Substitutions in a nanobody designed against archaeal translation initiation factor 6

A loop tyrosine, met by several binder side chains at once, marked the modelled binding site on archaeal translation initiation factor 6. All structures and binding effects described here were computed, not measured.

Target sequence: MALVQKDLFNSPYAGVFCATNDNLTLVPPGIPKDDMEELSEALGTKLEIITLGGSRVLGTLIAMNNSGILVSNIVTDLELEKFSKISKSYNINFGVLPDRSNAIGNNFLVNDSGGFSNERLGKRAKDKAEDILKVNLVSQSINDMDTLGMIGCITNKGGLYHPDISSFEKEKMEEVFQIELMEGTVNFGLPLVGAGIVANSNGAVCGRQSTGVELGRMEEALKLF

Starting nanobody: EVQLQESGGGLVQAGGSLRLSCAASGSISDASGVGWYRQAPGKQREVVAVIIFEEFILYVDSVKGRFTISRDNAKNTVYLQMNSLKPEDTAVYYCNVALARSPSGSEWGKGTLVTVSS

Predicted starting complex, target first:
């Protein structure tokens, strides 16, 4: 199935733990093999096991699309070696952002057409991000929320966004991402859909608390069949 | 099995502060998530704040900047500092701890009532 309910580490926040694009999913160590197979089938990608700065909350620390993988400078030398191998194997750009931040994924919301970046990023960091991800980034908050990666779950086919985002901001997002967006929640009313969902054009994974109504909205918004 | 007991609830004026505590009967240092949830009358339980692996803290937008979650592993206690309280914050507040050794994957407290008067 293209949409799967799975709690990782007994937690319904799949988007916090994993980072994905249409060809590759990065996962932390410690996920059982059966769950790894289910993730790989749902997202339609191979999985690569990695940490970032020793951390398992990869979705908050990594921004990626089909062109590139962007990580914070807390990355260790051993982790850099693994990212270098991944970059070569998947023919994907890799870069380390010069700003020290625990939440690189939270600073960006991107697909292959465009994205948004946190207003507080310096020009050097933003230019690096644009070069690695091969998109233009609009520097702004959305609905006064700086944690951009938490307020949306955006793919190259569609997206789900935080219900408090205005129609004006929704239209801007649709223009930047070049996709249709729908508002929604996950995990029984959580509006931080980027925390609760890991998704690409192939499929999605969300927590077991998600309701049938939420699942139906996710399938429609993310264009999953 | 770890049992959780919340305390610190009560009646407070809008604009006021409360600090909630959640005492665990055993170690929670290996928990993958510790957090606070709330349920207002006639509404579904919602997340307020969660510490994930001591590596990330999630806050729902309505409380961000006003509430602060913390934990003290030596005391097996989770805290929620609630500042600038609003009538909309009125709810029963529950502690939750995600533990692999728990039969259900997590443990819930009994809840503590917070009432914010306008």
């Amino acid at each position: 199935m293209a949409l799967v309910q799975k709690d990782l580490f007994n937690s319904p926040y799949a988007g916090v733990f994993c980072a994905t694009n249409d060809n590759l999913t990065l996962v932390p160590p410690g996920i059982p093999k059966d769950d790894m197979e289910e993730l790989s089938e749902a997202l339609g990608t191979k999985l690569e096991i990695i940490t970032l700065g020793g951390s398992r909350v990869l979705g908050t620390l990594i921004a990626m699309n089909n062109s590139g993988i962007l990580v914070s400078n807390i990355v260790t030398d051993l982790e850099l070696e693994k990212f270098s191998k991944i970059s070569k194997s998947y023919n994907i750009n890799f870069g380390v952002l010069p700003d020290r931040s625990n939440a690189i994924g939270n600073n960006f919301l991107v697909n292959d057409s465009g994205g948004f970046s946190n207003e507080r990023l310096g020009k050097r960091a933003k230019d690096k991000a644009e070069d690695i991800l091969k998109v233009n980034l609009v520097s702004q908050s959305i609905n006064d929320m700086d944690t951009l990666g938490m307020i949306g779950c955006i793919t190259n086919k569609g997206g789900l966004y935080h219900p408090d985002i205005s129609s004006f901001e929704k239209e801007k997002m649709e223009e930047v991402f070049q996709i249709e967006l729908m508002e929604g929640t996950v995990n029984f009313g959580l509006p931080l859909v980027g925390a609760g969902i890991v998704a690409n054009s192939n499929g999605a994974v969300c927590g077991r608390q998600s309701t049938g109504v939420e699942l139906g909205r996710m399938e429609e918004a993310l264009k999953l069949f | 099995e770890v049992q959780l007991q919340e305390s610190g609830g009560g009646l407070v004026q809008a604009g006021g502060s409360l600090r909630l505590s959640c005492a665990a009967s055993g170690s929670i240092s290996d928990a993958s998530g510790v957090g606070w949830y709330r349920q207002a009358p006639g509404k579904q339980r919602e997340v307020v704040a969660v510490i994930i692996f001591e590596e990330f803290i999630l806050y729902v937008d309505s409380v961000k900047g006003r509430f602060t979650i913390s934990r003290d592993n030596a005391k097996n206690t989770v805290y929620l500092q609630m500042n600038s309280l609003k009538p909309e914050d009125t709810a029963v507040y529950y502690c939750n701890v995600a533990l692999a050794r728990s039969p259900s994957g997590s443990e819930w407290g009994k809840g503590t009532l917070v009432t914010v008067s306008s």

Numbering is sequential along each chain and follows no antibody scheme. The tyrosine, target Y13, hydrogen-bonded to binder Y37 and lay against V50, I52 and L58 of the binder's second complementarity-determining region (CDR2). Each mutant was built from, and compared with, the best design so far, termed the incumbent.

(1) In the predictions, F53Y appeared to compromise binding severely. Binder F53, in CDR2, had rested against target F9, F17 and R56, whereas the mutant could not be placed reliably. The added hydroxyl may have been hard to accommodate in these largely nonpolar surroundings.

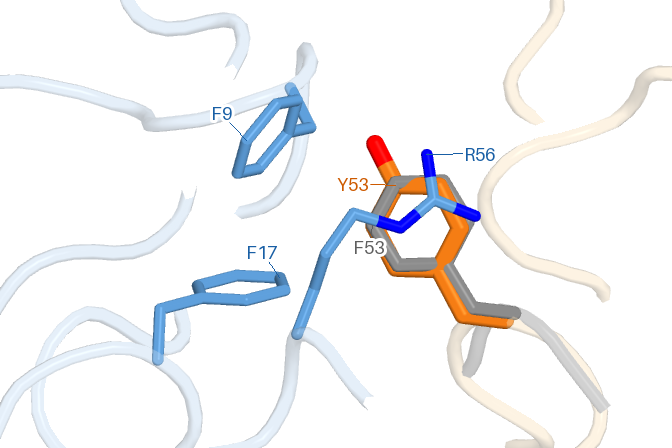
F53Y laid onto the earlier design's pose, with the old side chain gray, the new one orange, and target F9, F17 and R56 blue. Each close-up shows one of several predicted models, with close polar atoms joined by dashes; the text goes by what most predictions agree on, which may be fewer bonds.

(2) When I52F and E55Y were put into CDR2, predicted affinity fell. Binder F52 still met target Y13, V16 and F17. Binder Y55 stayed against target S55 and V57 but lost the glutamate's hydrogen bonds and its salt bridge to target R56, a plausible cost that the pairing left unproven.

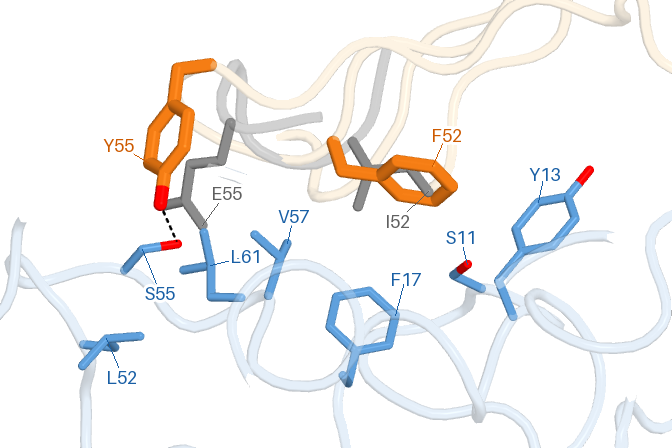
I52F and E55Y with target Y13, F17, S55 and V57.

(3) The binder with V50Y was predicted to be comparable to the incumbent, which was retained. Either residue at this CDR2 position contacted only target Y13, so the larger ring found no new partner.

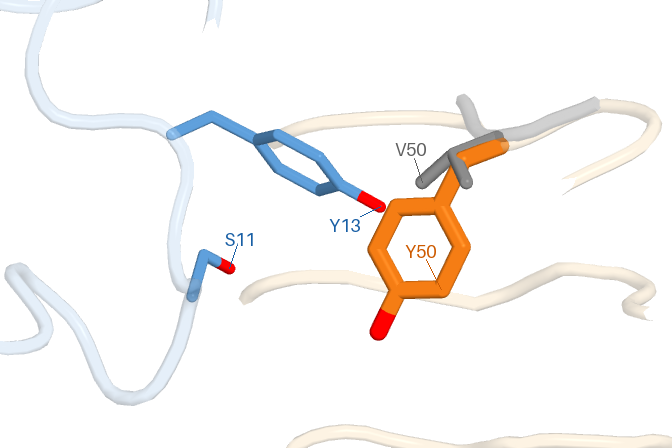
V50Y beside target S11 and Y13.

(4) By computation, F53N probably left the binder holding the target far less tightly. No dependable pose emerged. A short, polar amide presumably could not replace the phenyl ring against target F9 and F17.

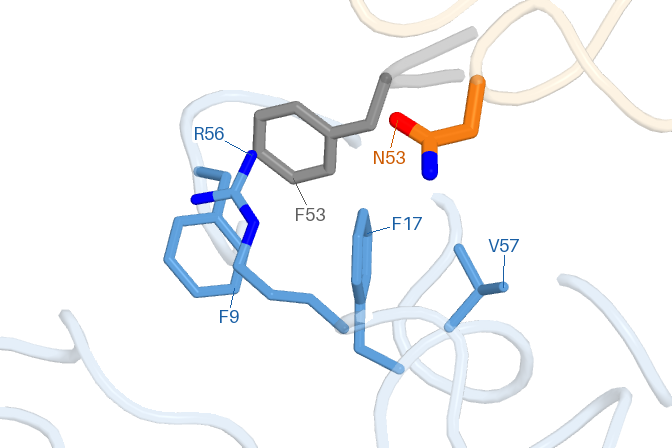
F53N with target F9, F17, R56 and V57.

(5) The F53I mutant was predicted to bind less tightly than the incumbent. Isoleucine kept target F17 and R56 but exchanged F9 for V57. The pose shifted, and binder S32 and L58 lost their packing against target F9 and Y13, respectively. Hydrophobicity alone seemed insufficient here.

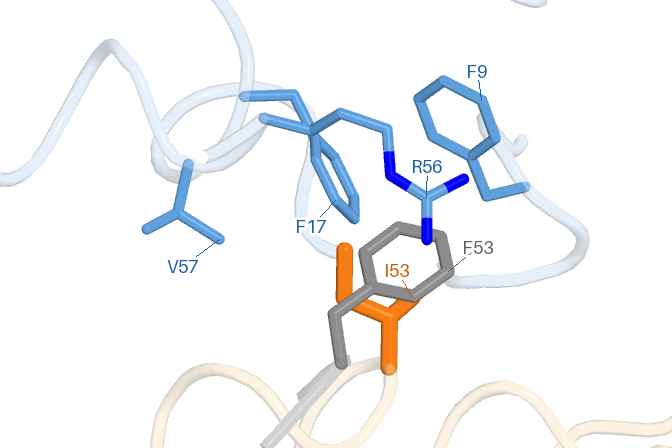
F53I among target F9, F17, R56 and V57.

(6) The binder was modified through F53Q and A98I, and its modelled affinity fell sharply. Binder A98, in CDR3, had touched target N10, but the mutant gave no trustworthy structure to compare. Loss of the F53 ring could have sufficed, given the earlier single substitutions.

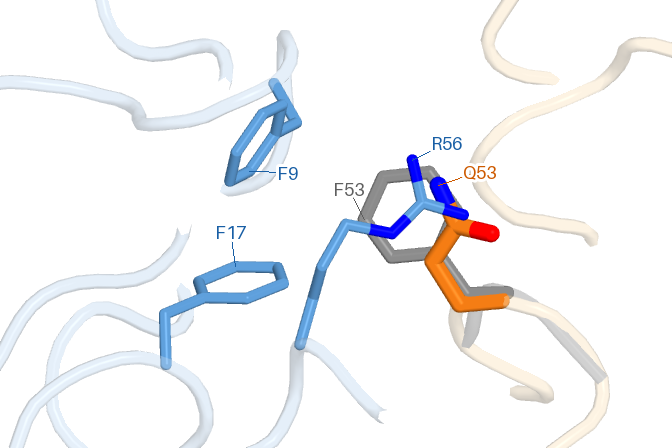
F53Q laid onto the earlier design's pose, with target F9, F17 and R56.

(7) In the predictions, S102G appeared to boost binding, and this mutant became the incumbent. The CDR3 serine had made no steady contact, and glycine only grazed target N10. Hydrogen bonds formed elsewhere, from binder S32 to target S11, binder E55 to the target V57 backbone, and the binder L99 backbone to target N10. Glycine's flexibility may have let the loop settle.

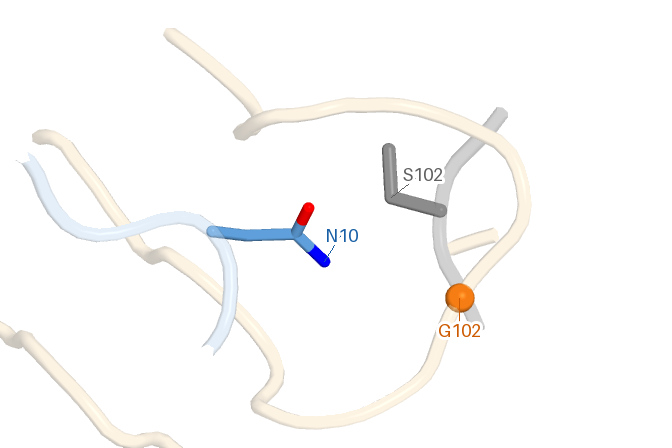
S102G near target N10, with the old binder laid onto the new pose.

(8) When I52V and F56W were introduced into CDR2, computed affinity dropped steeply. The shorter valine kept target F17 but lost Y13 and V16, while tryptophan kept target V16, T60 and M150 but lost V57. Either change could have loosened the hydrophobic fit.

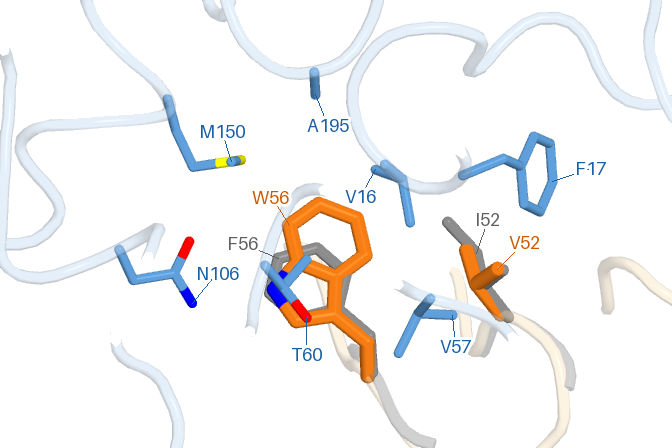
I52V and F56W with target V16, F17, V57, T60 and M150.

(9) The binder with L99F and G105D, both in CDR3, was predicted to bind more strongly than the incumbent and replaced it. Binder F99 preserved the backbone hydrogen bond to target N10, and the binder P103 backbone gained one. Binder G105 had brushed N10, whereas D105 had no lasting contact. The recently gained bonds to target S11 and V57 disappeared, as did binder A98's packing, so the contacts did not readily explain the improvement.

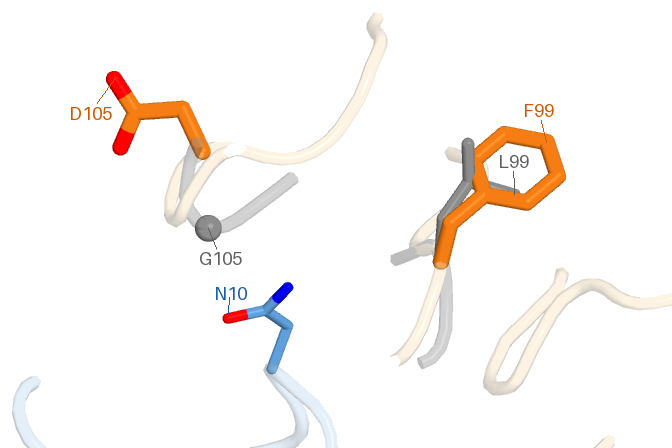
L99F and G105D with target N10.

(10) E55L probably left the binder far more weakly bound, according to the prediction, and its placement became uncertain. The glutamate had hydrogen-bonded to target S55 and the R56 backbone and paired with the R56 charge. Leucine can do none of this, which suggested that these polar interactions mattered.

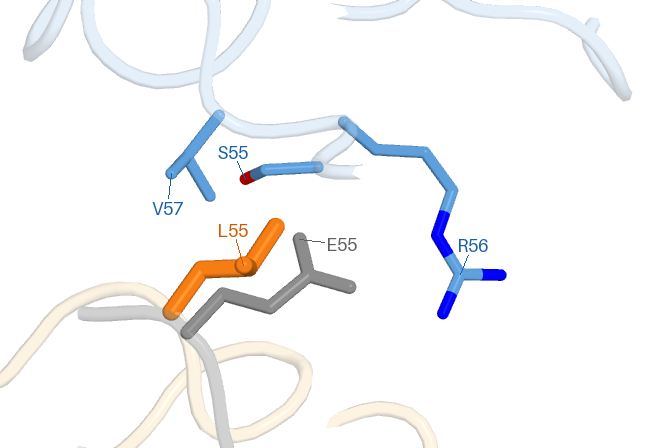
E55L laid onto the earlier design's pose, with target S55, R56 and V57.

(11) The mutant carrying F53M and L58I was expected to bind much less tightly than the incumbent. Methionine retained the phenylalanine's partners and added target V57, but binder I58 lost target L192, and binder E55 lost its salt bridge and hydrogen bond to target R56. The cost could not be assigned to either substitution.

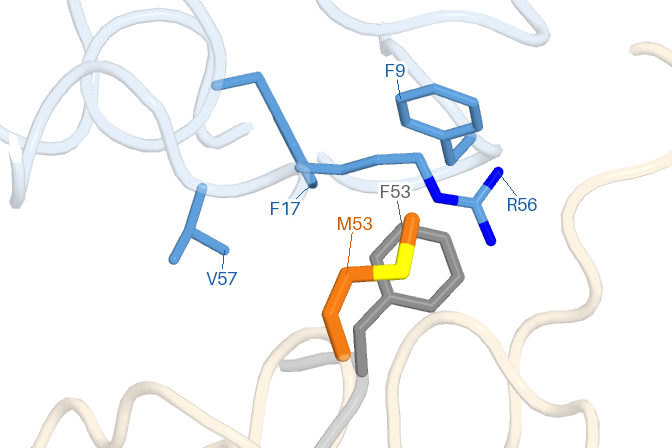
F53M with target F9, F17, R56 and V57.

(12) The binder was altered through I52T and A100P, and its predicted affinity fell markedly. In CDR3, proline met target F9 as alanine had. Threonine traded target Y13 for V57, and binder E55 again lost its polar links to target R56. Disturbed CDR2 packing was a possible cause, though proline's rigidity could also have contributed.

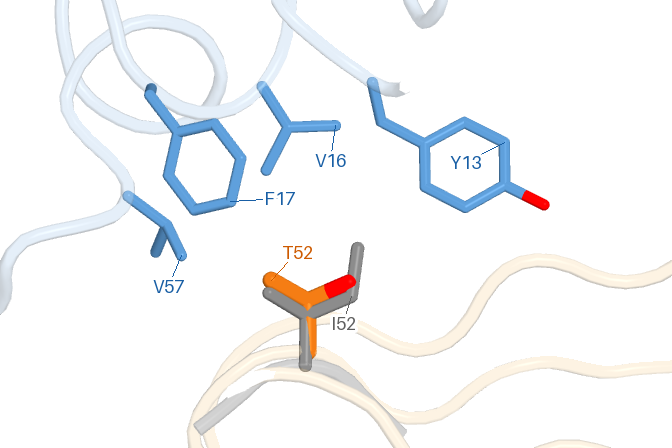
I52T with target Y13, V16, F17 and V57.

(13) In the predictions, G33Q with A98R appeared to strengthen binding, and both were carried forward. In CDR1, where glycine had lacked a steady partner, glutamine hydrogen-bonded to target S11 and lay against Y13. Alanine had only skimmed target N10, but arginine packed against it and hydrogen-bonded to its backbone. Both long side chains seemed to reach unused polar groups, although neither was tested alone.

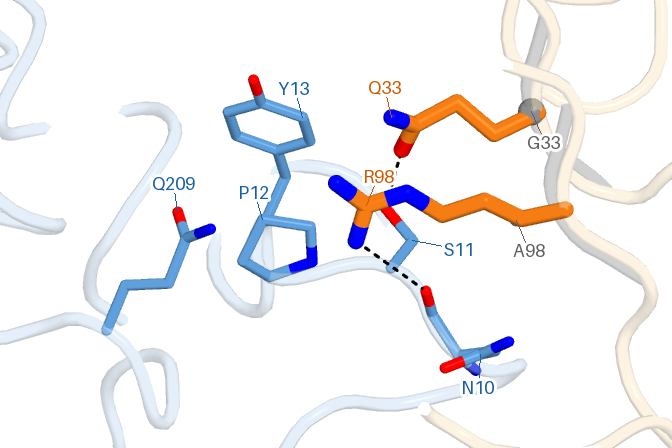
G33Q and A98R with target N10, S11, P12 and Y13.

(14) When Y59I and R98M were put into the binder, modelled affinity fell greatly. Binder position 59, in CDR2, lost a marginal contact with target L192. Methionine, lacking arginine's hydrogen-bond donors, gave up target N10 and scarcely reached S11. The pose moved, and binder S32 no longer packed against target F9. Losing the arginine was the likelier cause, but was not isolated.

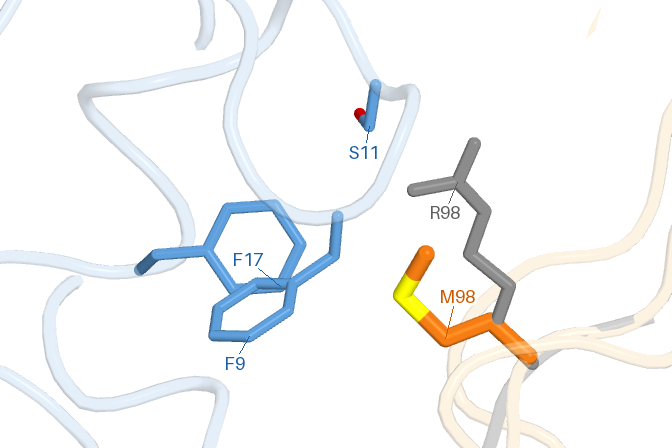
R98M with target F9, S11 and F17, the old binder laid onto the new pose.

(15) The binder with F53R and F56Y was predicted to be far weaker than the incumbent. Arginine kept target F17 but lost F9 and brought a positive charge close to target R56, probably causing repulsion. Tyrosine gained a hydrogen bond to target N106 but lost V57 and M150, so both substitutions may have contributed.

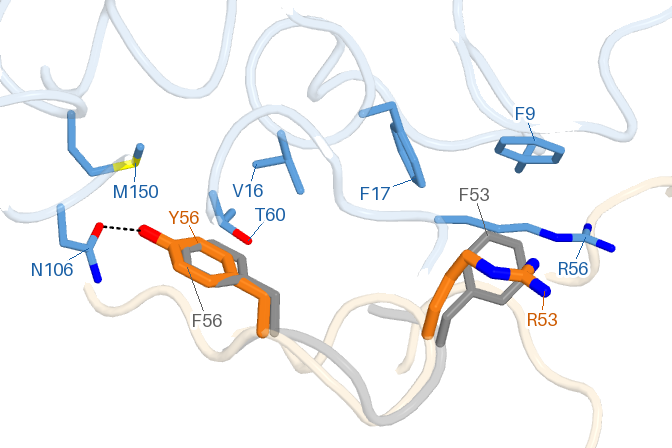
F53R and F56Y with target F9, F17, R56, N106 and M150.

The best design was mutant 13, which carried G33Q, A98R, L99F, S102G and G105D and was predicted to bind far better than the starting nanobody.

Final sequence: EVQLQESGGGLVQAGGSLRLSCAASGSISDASQVGWYRQAPGKQREVVAVIIFEEFILYVDSVKGRFTISRDNAKNTVYLQMNSLKPEDTAVYYCNVRFARGPSDSEWGKGTLVTVSS

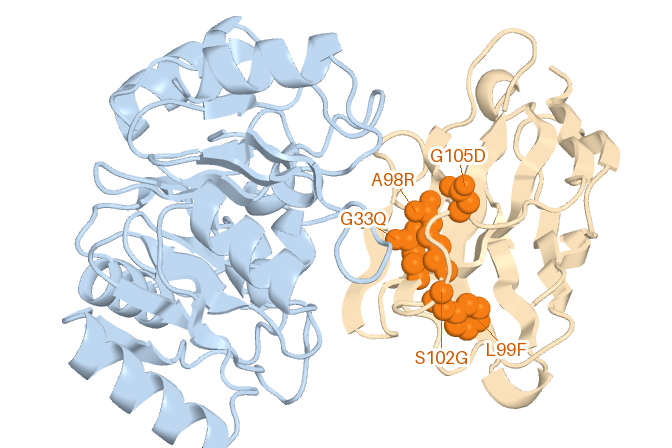
The final complex, with the target pale blue, the binder pale orange, and side chains differing from the start as orange spheres.

Overall, the predictions favored a closely fitted hydrophobic CDR2, with binder I52 against target Y13, V16 and F17, binder F53 against target F9, F17 and R56, binder F56 against target V16, V57 and M150, and binder L58 against target Y13 and L192. Beside these, they favored an acidic binder E55 facing target S55 and R56. Single substitutions supported F53 and E55 directly, whereas positions 52, 56 and 58 were changed only in pairs. Gains came from CDR1 and CDR3, around the target's F9 to Y13 loop, through glycine at binder position 102, the F99 and D105 pair, and long hydrogen-bonding side chains at 33 and 98 together. The predictions argued against replacing binder F53, even with tyrosine, removing the E55 carboxylate, or placing positive charge beside target R56.